A nanobody against a RelE/ParE family toxin

The surface we are covering is a patch of beta strands, flanked by loops and helices, where residues from both ends of the target chain come together. It belongs to a RelE/ParE family toxin from a type II toxin-antitoxin system of Rhodovulum sulfidophilum.

Here is the target: MKIVRTKRYLKDLKRIRATEAEAEAVEQMIATNPEAGDVIQGLRGVRKIRFGLRNKGKSGGGRAIYFLMVNDDVAIMITAYMKKEQSDLTTTQRKAILKMLEDLHDD

And here is the starting nanobody: QVKLQESGGGLVQPGESLTLSCAVSVRGVSPLLMGWYRQAPGKQREMVASILYEGVTIYLDSVKGRFTVSRDNTKNTVKLQMNSLKPEDTAIYYCNAAIFRDGAFGEYWGQGTQVTVSS

Here is the predicted structure of the unmutated complex.
């Protein structure tokens, strides 16, 4: 499976202070496991994977990566959040994803 | 209804070039991702090249440097320039699009076009 990184995703990784090694580890998990992540109800194909991949590795609720599983061959990395940034992940996540995707329709 | 129509396949000699083209019929939206997949007889389908709306590309490692994917967001077309073709590139090539529409993602496929590189 191949990973496609959006500009938004790269910006969000910096904002949540995810290292390259941490992001690559999550991306490798996604690339080797077509069942990776939790399905987001109402956003077909969009999944979330939590990672406590900071050097201490203690908190599973620290950070989350959101990606579109297009098929078994391609995943698109959409955005990333700190858990505390998203108290209602379904609503806020939908709005953020929809806004990002609407910007792509600006033609 | 979303329709994908490929063209440009055919029979060529090793070392020659082909250009595949695919038109994605969808109104009021550009596909988030467009690309090309291939399937040879007795093998699994594999992604050959994909291109994001914002221009980011990914390639199958064995075609890097030989194949180039491009898209025209005004016409919703994706093209695959295939240079230095080899017998191992012989396959049915499928156009693929991932489209966000009405709050949901969908994946769409063309019917495929045959590329044959004779030995």
């Amino acid at each position: 499976m191949k990973i496609v990184r959006t500009k938004r995703y790269l910006k969000d990784l910096k904002r949540i202070r995810a290292t390259e090694a941490e992001a690559e580890a999550v991306e490798q998990m996604i690339a080797t496991n077509p069942e990776a992540g939790d399905v987001i109800q109402g956003l077909r194909g969009v999944r979330k994977i939590r990672f406590g991949l900071r050097n201490k590795g203690k908190s599973g609720g620290g950070r989350a990566i959101y990606f579109l599983m297009v098929n078994d061959d391609v995943a698109i990395m959409i955005t990333a959040y700190m858990k505390k940034e998203q108290s209602d992940l379904t609503t806020t996540q939908r709005k953020a994803i929809l806004k990002m995707l609407e910007d792509l329709h600006d033609d | 209804q979303v329709k994908l129509q490929e063209s440009g396949g055919g029979l060529v000699q090793p070392g020659e070039s082909l250009t595949l083209s695919c038109a994605v019929s969808v109104r009021g939206v550009s596909p988030l991702l467009m690309g090309w997949y291939r399937q040879a007889p007795g093998k699994q389908r594999e992604m050959v090249a994909s291109i994001l709306y914002e221009g980011v590309t990914i390639y199958l490692d064995s075609v890097k440097g030989r194949f180039t994917v491009s898209r025209d967001n005004t016409k919703n077309t994706v093209k695959l320039q295939m240079n230095s073709l080899k017998p191992e590139d012989t396959a049915i090539y499928y156009c693929n699009a991932a489209i966000f529409r009405d709050g949901a993602f969908g994946e769409y496929w063309g019917q495929g076009t045959q590329v044959t590189v004779s030995s």

Numbering runs sequentially along each chain, with no antibody scheme. Every verdict on binding is a prediction from a modelled interface, so structures and outcomes alike are computed, not measured. Each variant is built on, and compared with, the best design so far, which we call the incumbent.

We begin with L52F/E54N/F105W, which ranks far worse than the start. In the starting binder, L52 lies against target V4, T6 and I76, E54 hydrogen bonds to the backbone of target K7, and F105 rests on target L68. The variant cannot be placed reliably, so we cannot tell which swap does the damage.

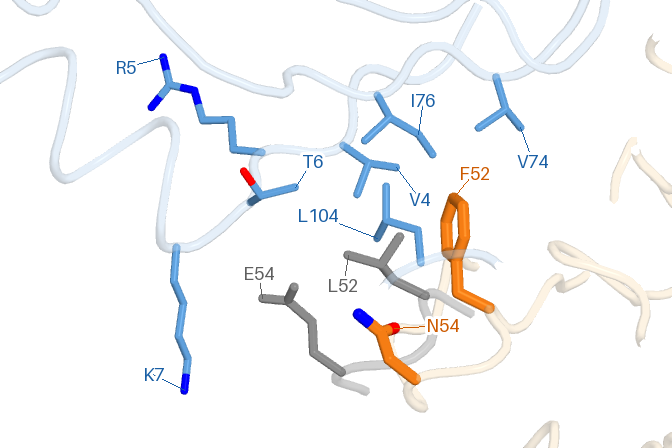
L52F/E54N near target V4, T6, K7 and I76, with old side chains in gray, new ones in orange and target residues in blue. Here and below, any dashes link polar atoms that lie close in one sampled model; the discussion ignores those that don't recur across predictions.

Next comes V29I/I99V, and it ranks about the same. Binder position 29 loosens its contact with target H105, while neighbouring S30 gains a backbone hydrogen bond to that histidine, perhaps an even trade. Binder position 99 has no lasting contact either way. We keep the starting design.

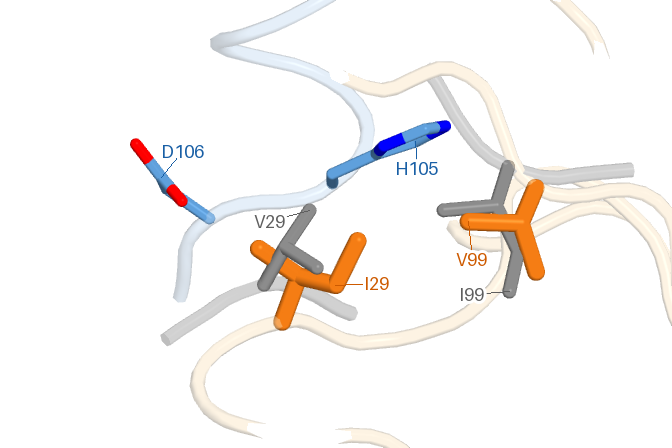
V29I/I99V, shown with target H105 and D106.

L32P/Y53S is predicted to bind far worse. The original leucine touches target I76 and L104, and the tyrosine meets L104 and hydrogen bonds to target D107. Both replacements offer less nonpolar surface, and proline also constrains the backbone, but without a trustworthy model these remain guesses.

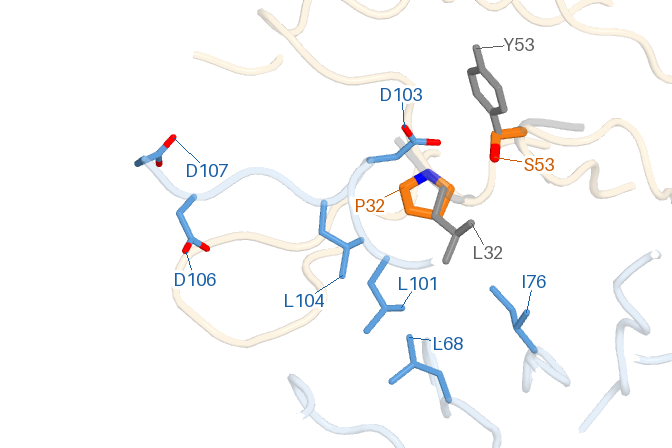
L32P/Y53S beside target I76, L104 and D107.

With V56R/F105W, the design ranks better. Where valine only grazed target V4 and R5, arginine hydrogen bonds to the backbone of R5 and lies along T6 and K7. Tryptophan keeps the contact with target L68, adds V70 and hydrogen bonds to the backbone of R44. Both new side chains offer reach and a hydrogen bond donor, which plausibly outweighs a few contacts lost elsewhere. The pair goes into the new incumbent, where binder E107 now sits close to the like charge of target D73.

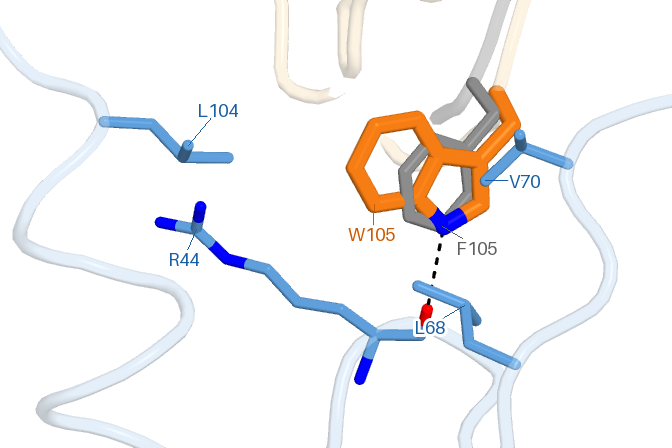
F105W near target R44, L68 and V70, with the old binder laid onto the new pose.

Now take I99V/E107Q, which is predicted to bind better. Glutamine keeps the hydrogen bond to target N71, adds one to the backbone of V70, and removes the negative charge beside D73. Binder position 99 still has no steady partner, so E107Q is the likelier explanation, although it is not tested alone. We carry both swaps forward.

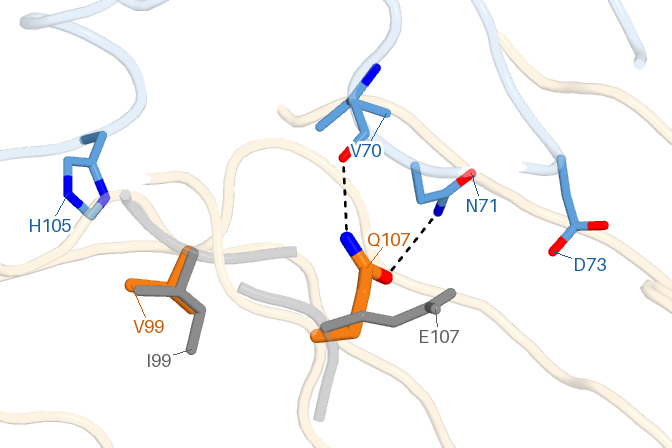
I99V/E107Q with target V70, N71 and D73.

L52V/E54D/R56L ranks far worse. Valine still reaches target I76 but loses V4. Aspartate gives up the hydrogen bonds to target K7, and leucine, though it touches target V4 and T6, cannot replace arginine's bond to the R5 backbone. Shortening all three side chains seems to loosen CDR2 from the target's N-terminal segment.

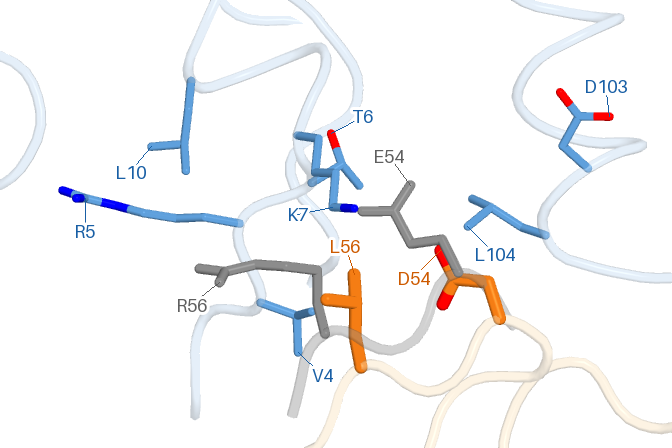
E54D/R56L alongside target V4, R5, T6 and K7.

In CDR1, S30N/L32V is predicted to bind far worse. Binder position 32 shifts from target I76 to L104, while position 30 merely brushes the target before and after. Farther off, binder W105 and Q107 lose their hydrogen bonds to the target backbone, suggesting that a local change disturbs how the whole nanobody sits.

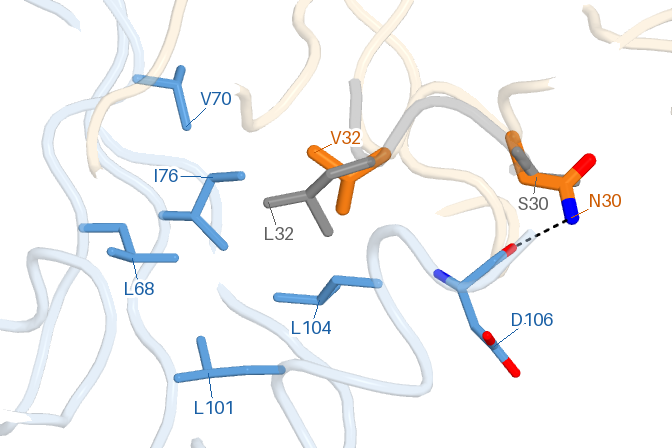
S30N/L32V among target I76, L101 and L104.

V29S/Y53R leaves the ranking essentially unchanged. Serine settles against target D103, where valine only skimmed H105. Arginine gives up tyrosine's contact with target L104 and just grazes M100, L101 and E102. Gains and losses appear to cancel, and the incumbent stays.

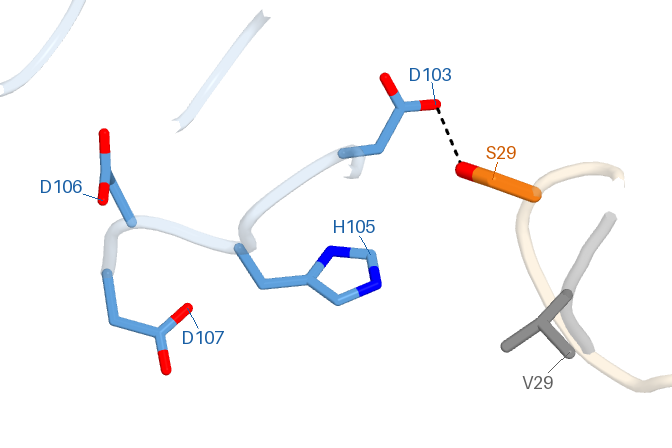
V29S near target D103 and H105.

For L52F/T57L, the prediction is far worse binding. Phenylalanine keeps target V4 but loses I76, and binder position 57 loses its faint touch on V4. Binder L32 also leaves target I76, and binder E54 loses part of its hold on T6 and K7. The ring may be too bulky for the space that leucine fills.

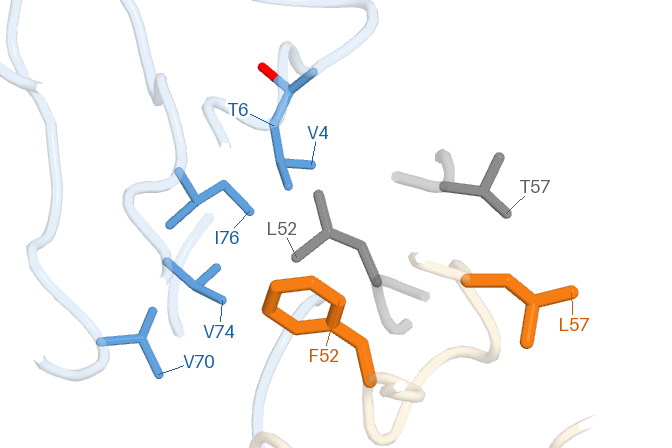
L52F/T57L with target V4, T6 and I76.

V29I/Y53K/A104R ranks better. Isoleucine now rests on target D103, and lysine trades tyrosine's contact with target L104 for a hydrogen bond to the backbone of E102. The new arginine finds no steady partner. Added positive charge may suit the target's acidic C-terminal tail, though the earlier variant with arginine at 53 brought no gain, and we cannot credit any single swap. All three enter the incumbent.

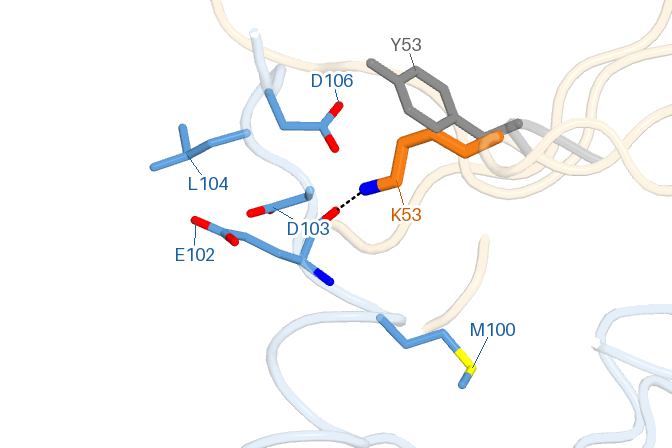
Y53K beside target E102, D103 and L104.

Then we have S30V/L33S, predicted to bind far worse. In the incumbent, S30 pairs its backbone with that of target D103, and L33 covers target V74. A branched valine might distort that pairing, and serine would cover a nonpolar patch poorly, but the modelled placement is too uncertain to check either idea.

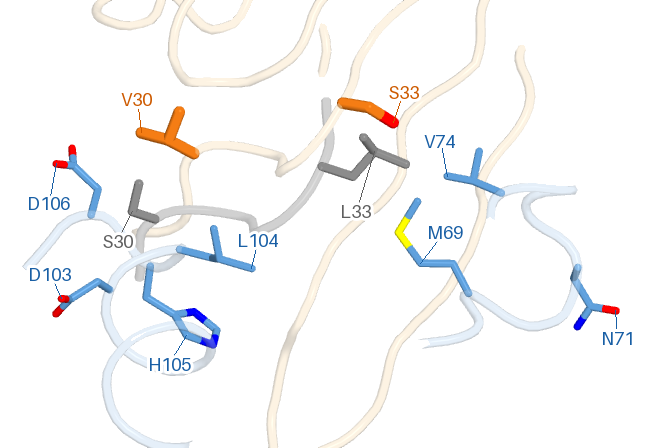
S30V/L33S near target V74 and D103.

The CDR2 combination K53R/E54N/R56I ranks far worse. The hydrogen bonds from these positions to target E102, K7 and R5 all disappear. Arginine now lies against target H105, asparagine makes a backbone bond with L104, and isoleucine touches V4. The loop finds new partners, but they apparently do not make up for the old ones.

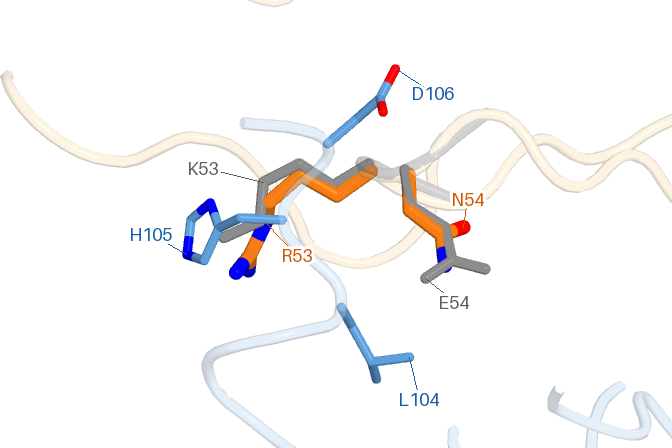
K53R/E54N near target L104 and H105, with the old binder laid onto the new pose.

L32A/T57I is predicted to bind far worse. The incumbent's L32 bridges target I76 and L101, whereas its T57 hardly reaches target V4. No dependable complex emerges, but alanine would plausibly leave a hydrophobic gap, in keeping with the other variants that shrink this leucine.

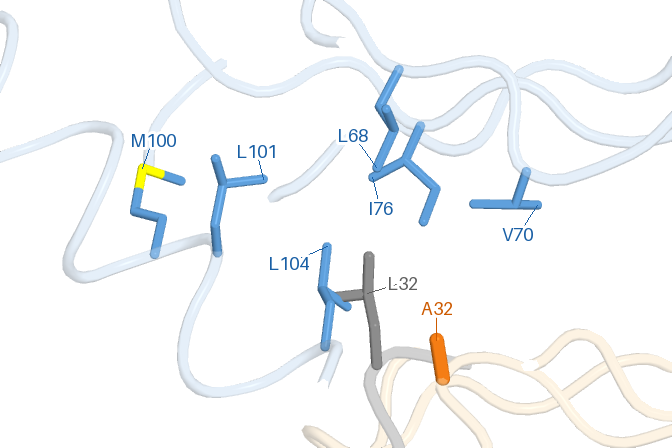
L32A among target L68, I76 and L101.

With S30R/E54D/R56T, the design ranks worse. Binder position 30 loses its backbone bond to target D103, and threonine loses the bond that arginine made to the target R5 backbone. Aspartate slips off target T6 but this time keeps the hydrogen bonds to K7, which may be why the drop is milder than in the other variants that replace E54.

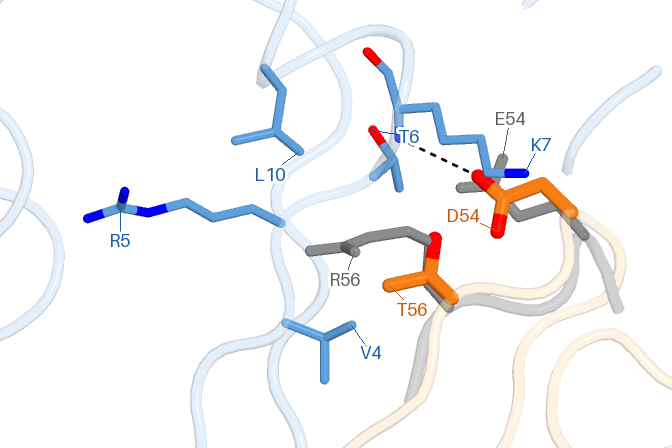
E54D/R56T alongside target R5, T6 and K7.

G28Y/L52F is predicted to bind far worse. Glycine's backbone bond to target H105 is lost, and tyrosine makes no lasting contact in return. Phenylalanine touches target V4, I76 and L104, yet binder L32 moves off target I76 and L101 onto V70 and L104. As before, the ring may be crowding its neighbour.

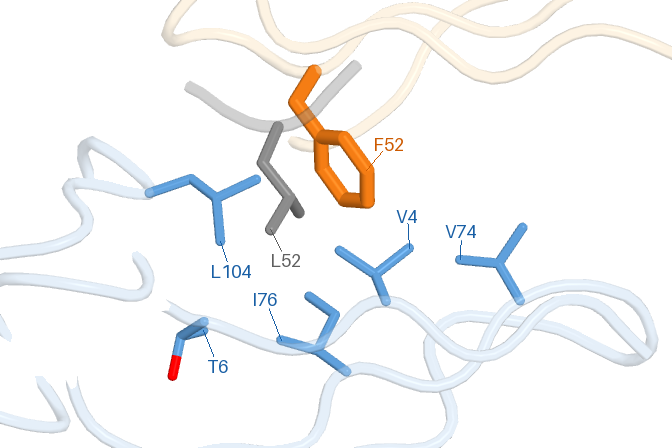
L52F with target V4, I76 and L104.

G28A/F100K ranks far worse. In the incumbent, G28 bonds to the backbone of target H105, and F100 lies against target R44. Alanine may restrict a backbone shape that glycine allows, and lysine would bring a positive charge toward that arginine. Both are inferences, since the variant has no reliable placement.

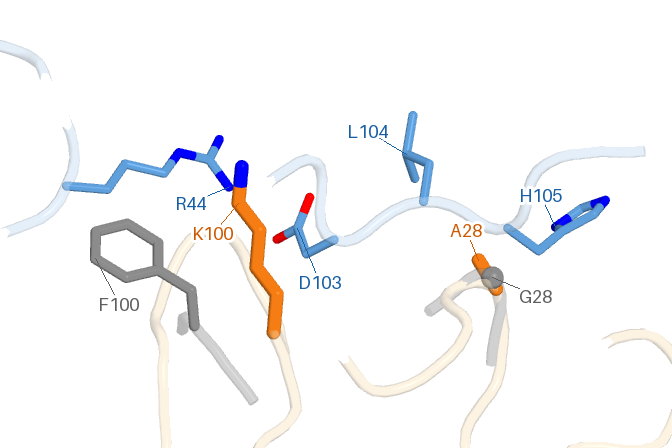
G28A/F100K near target R44 and H105, with the variant laid onto the earlier design's pose.

So the best design overall carries V29I/Y53K/V56R/I99V/A104R/F105W/E107Q. It ranks far better than the start, and its interface is predicted with confidence.

Here is its sequence: QVKLQESGGGLVQPGESLTLSCAVSVRGISPLLMGWYRQAPGKQREMVASILKEGRTIYLDSVKGRFTVSRDNTKNTVKLQMNSLKPEDTAIYYCNAAVFRDGRWGQYWGQGTQVTVSS

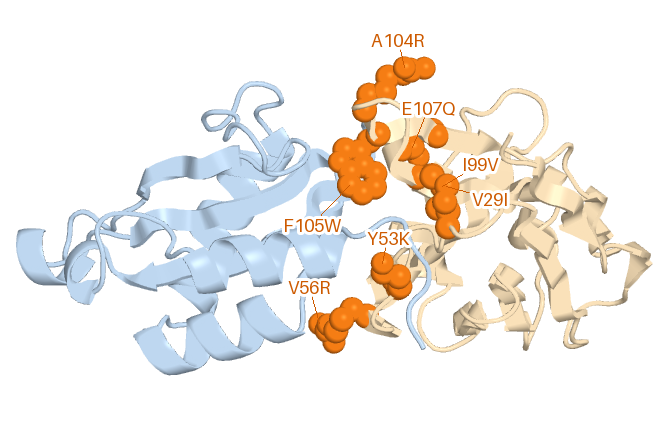
The whole final complex, with the target in pale blue, the binder in pale orange and side chains that differ from the start as orange spheres.

What does this target want from a binder? Remembering that the swaps always come in groups, we can say that the predictions favor a closely fitted hydrophobic centre. Binder L32 sits on target I76 and L101, binder L33 on V74, and binder L52 on V4 and I76. Beside these leucines, they favor aromatic residues in CDR3, with F100 against target R44 and W105 over target L68, V70 and L101.

Around that centre, they favor long side chains that hydrogen bond to the target's backbone: binder E54 to K7, R56 to R5, K53 to E102, W105 to R44, and a neutral Q107 to V70. Small G28 and S30 let the binder's own backbone pair with target H105 and D103. The framework, left unchanged throughout, adds a hydrogen bond from Y37 to target D73 and a salt bridge from D61 to target K2.

Binder position 29 appears tolerant, and positions 99 and 104 make no steady contact. The predictions argue against shrinking the central leucines, putting a ring at 52, enlarging 28 or 30, or shortening 54 and 56. They also suggest keeping negative charge away from target D73 and positive charge away from target R44.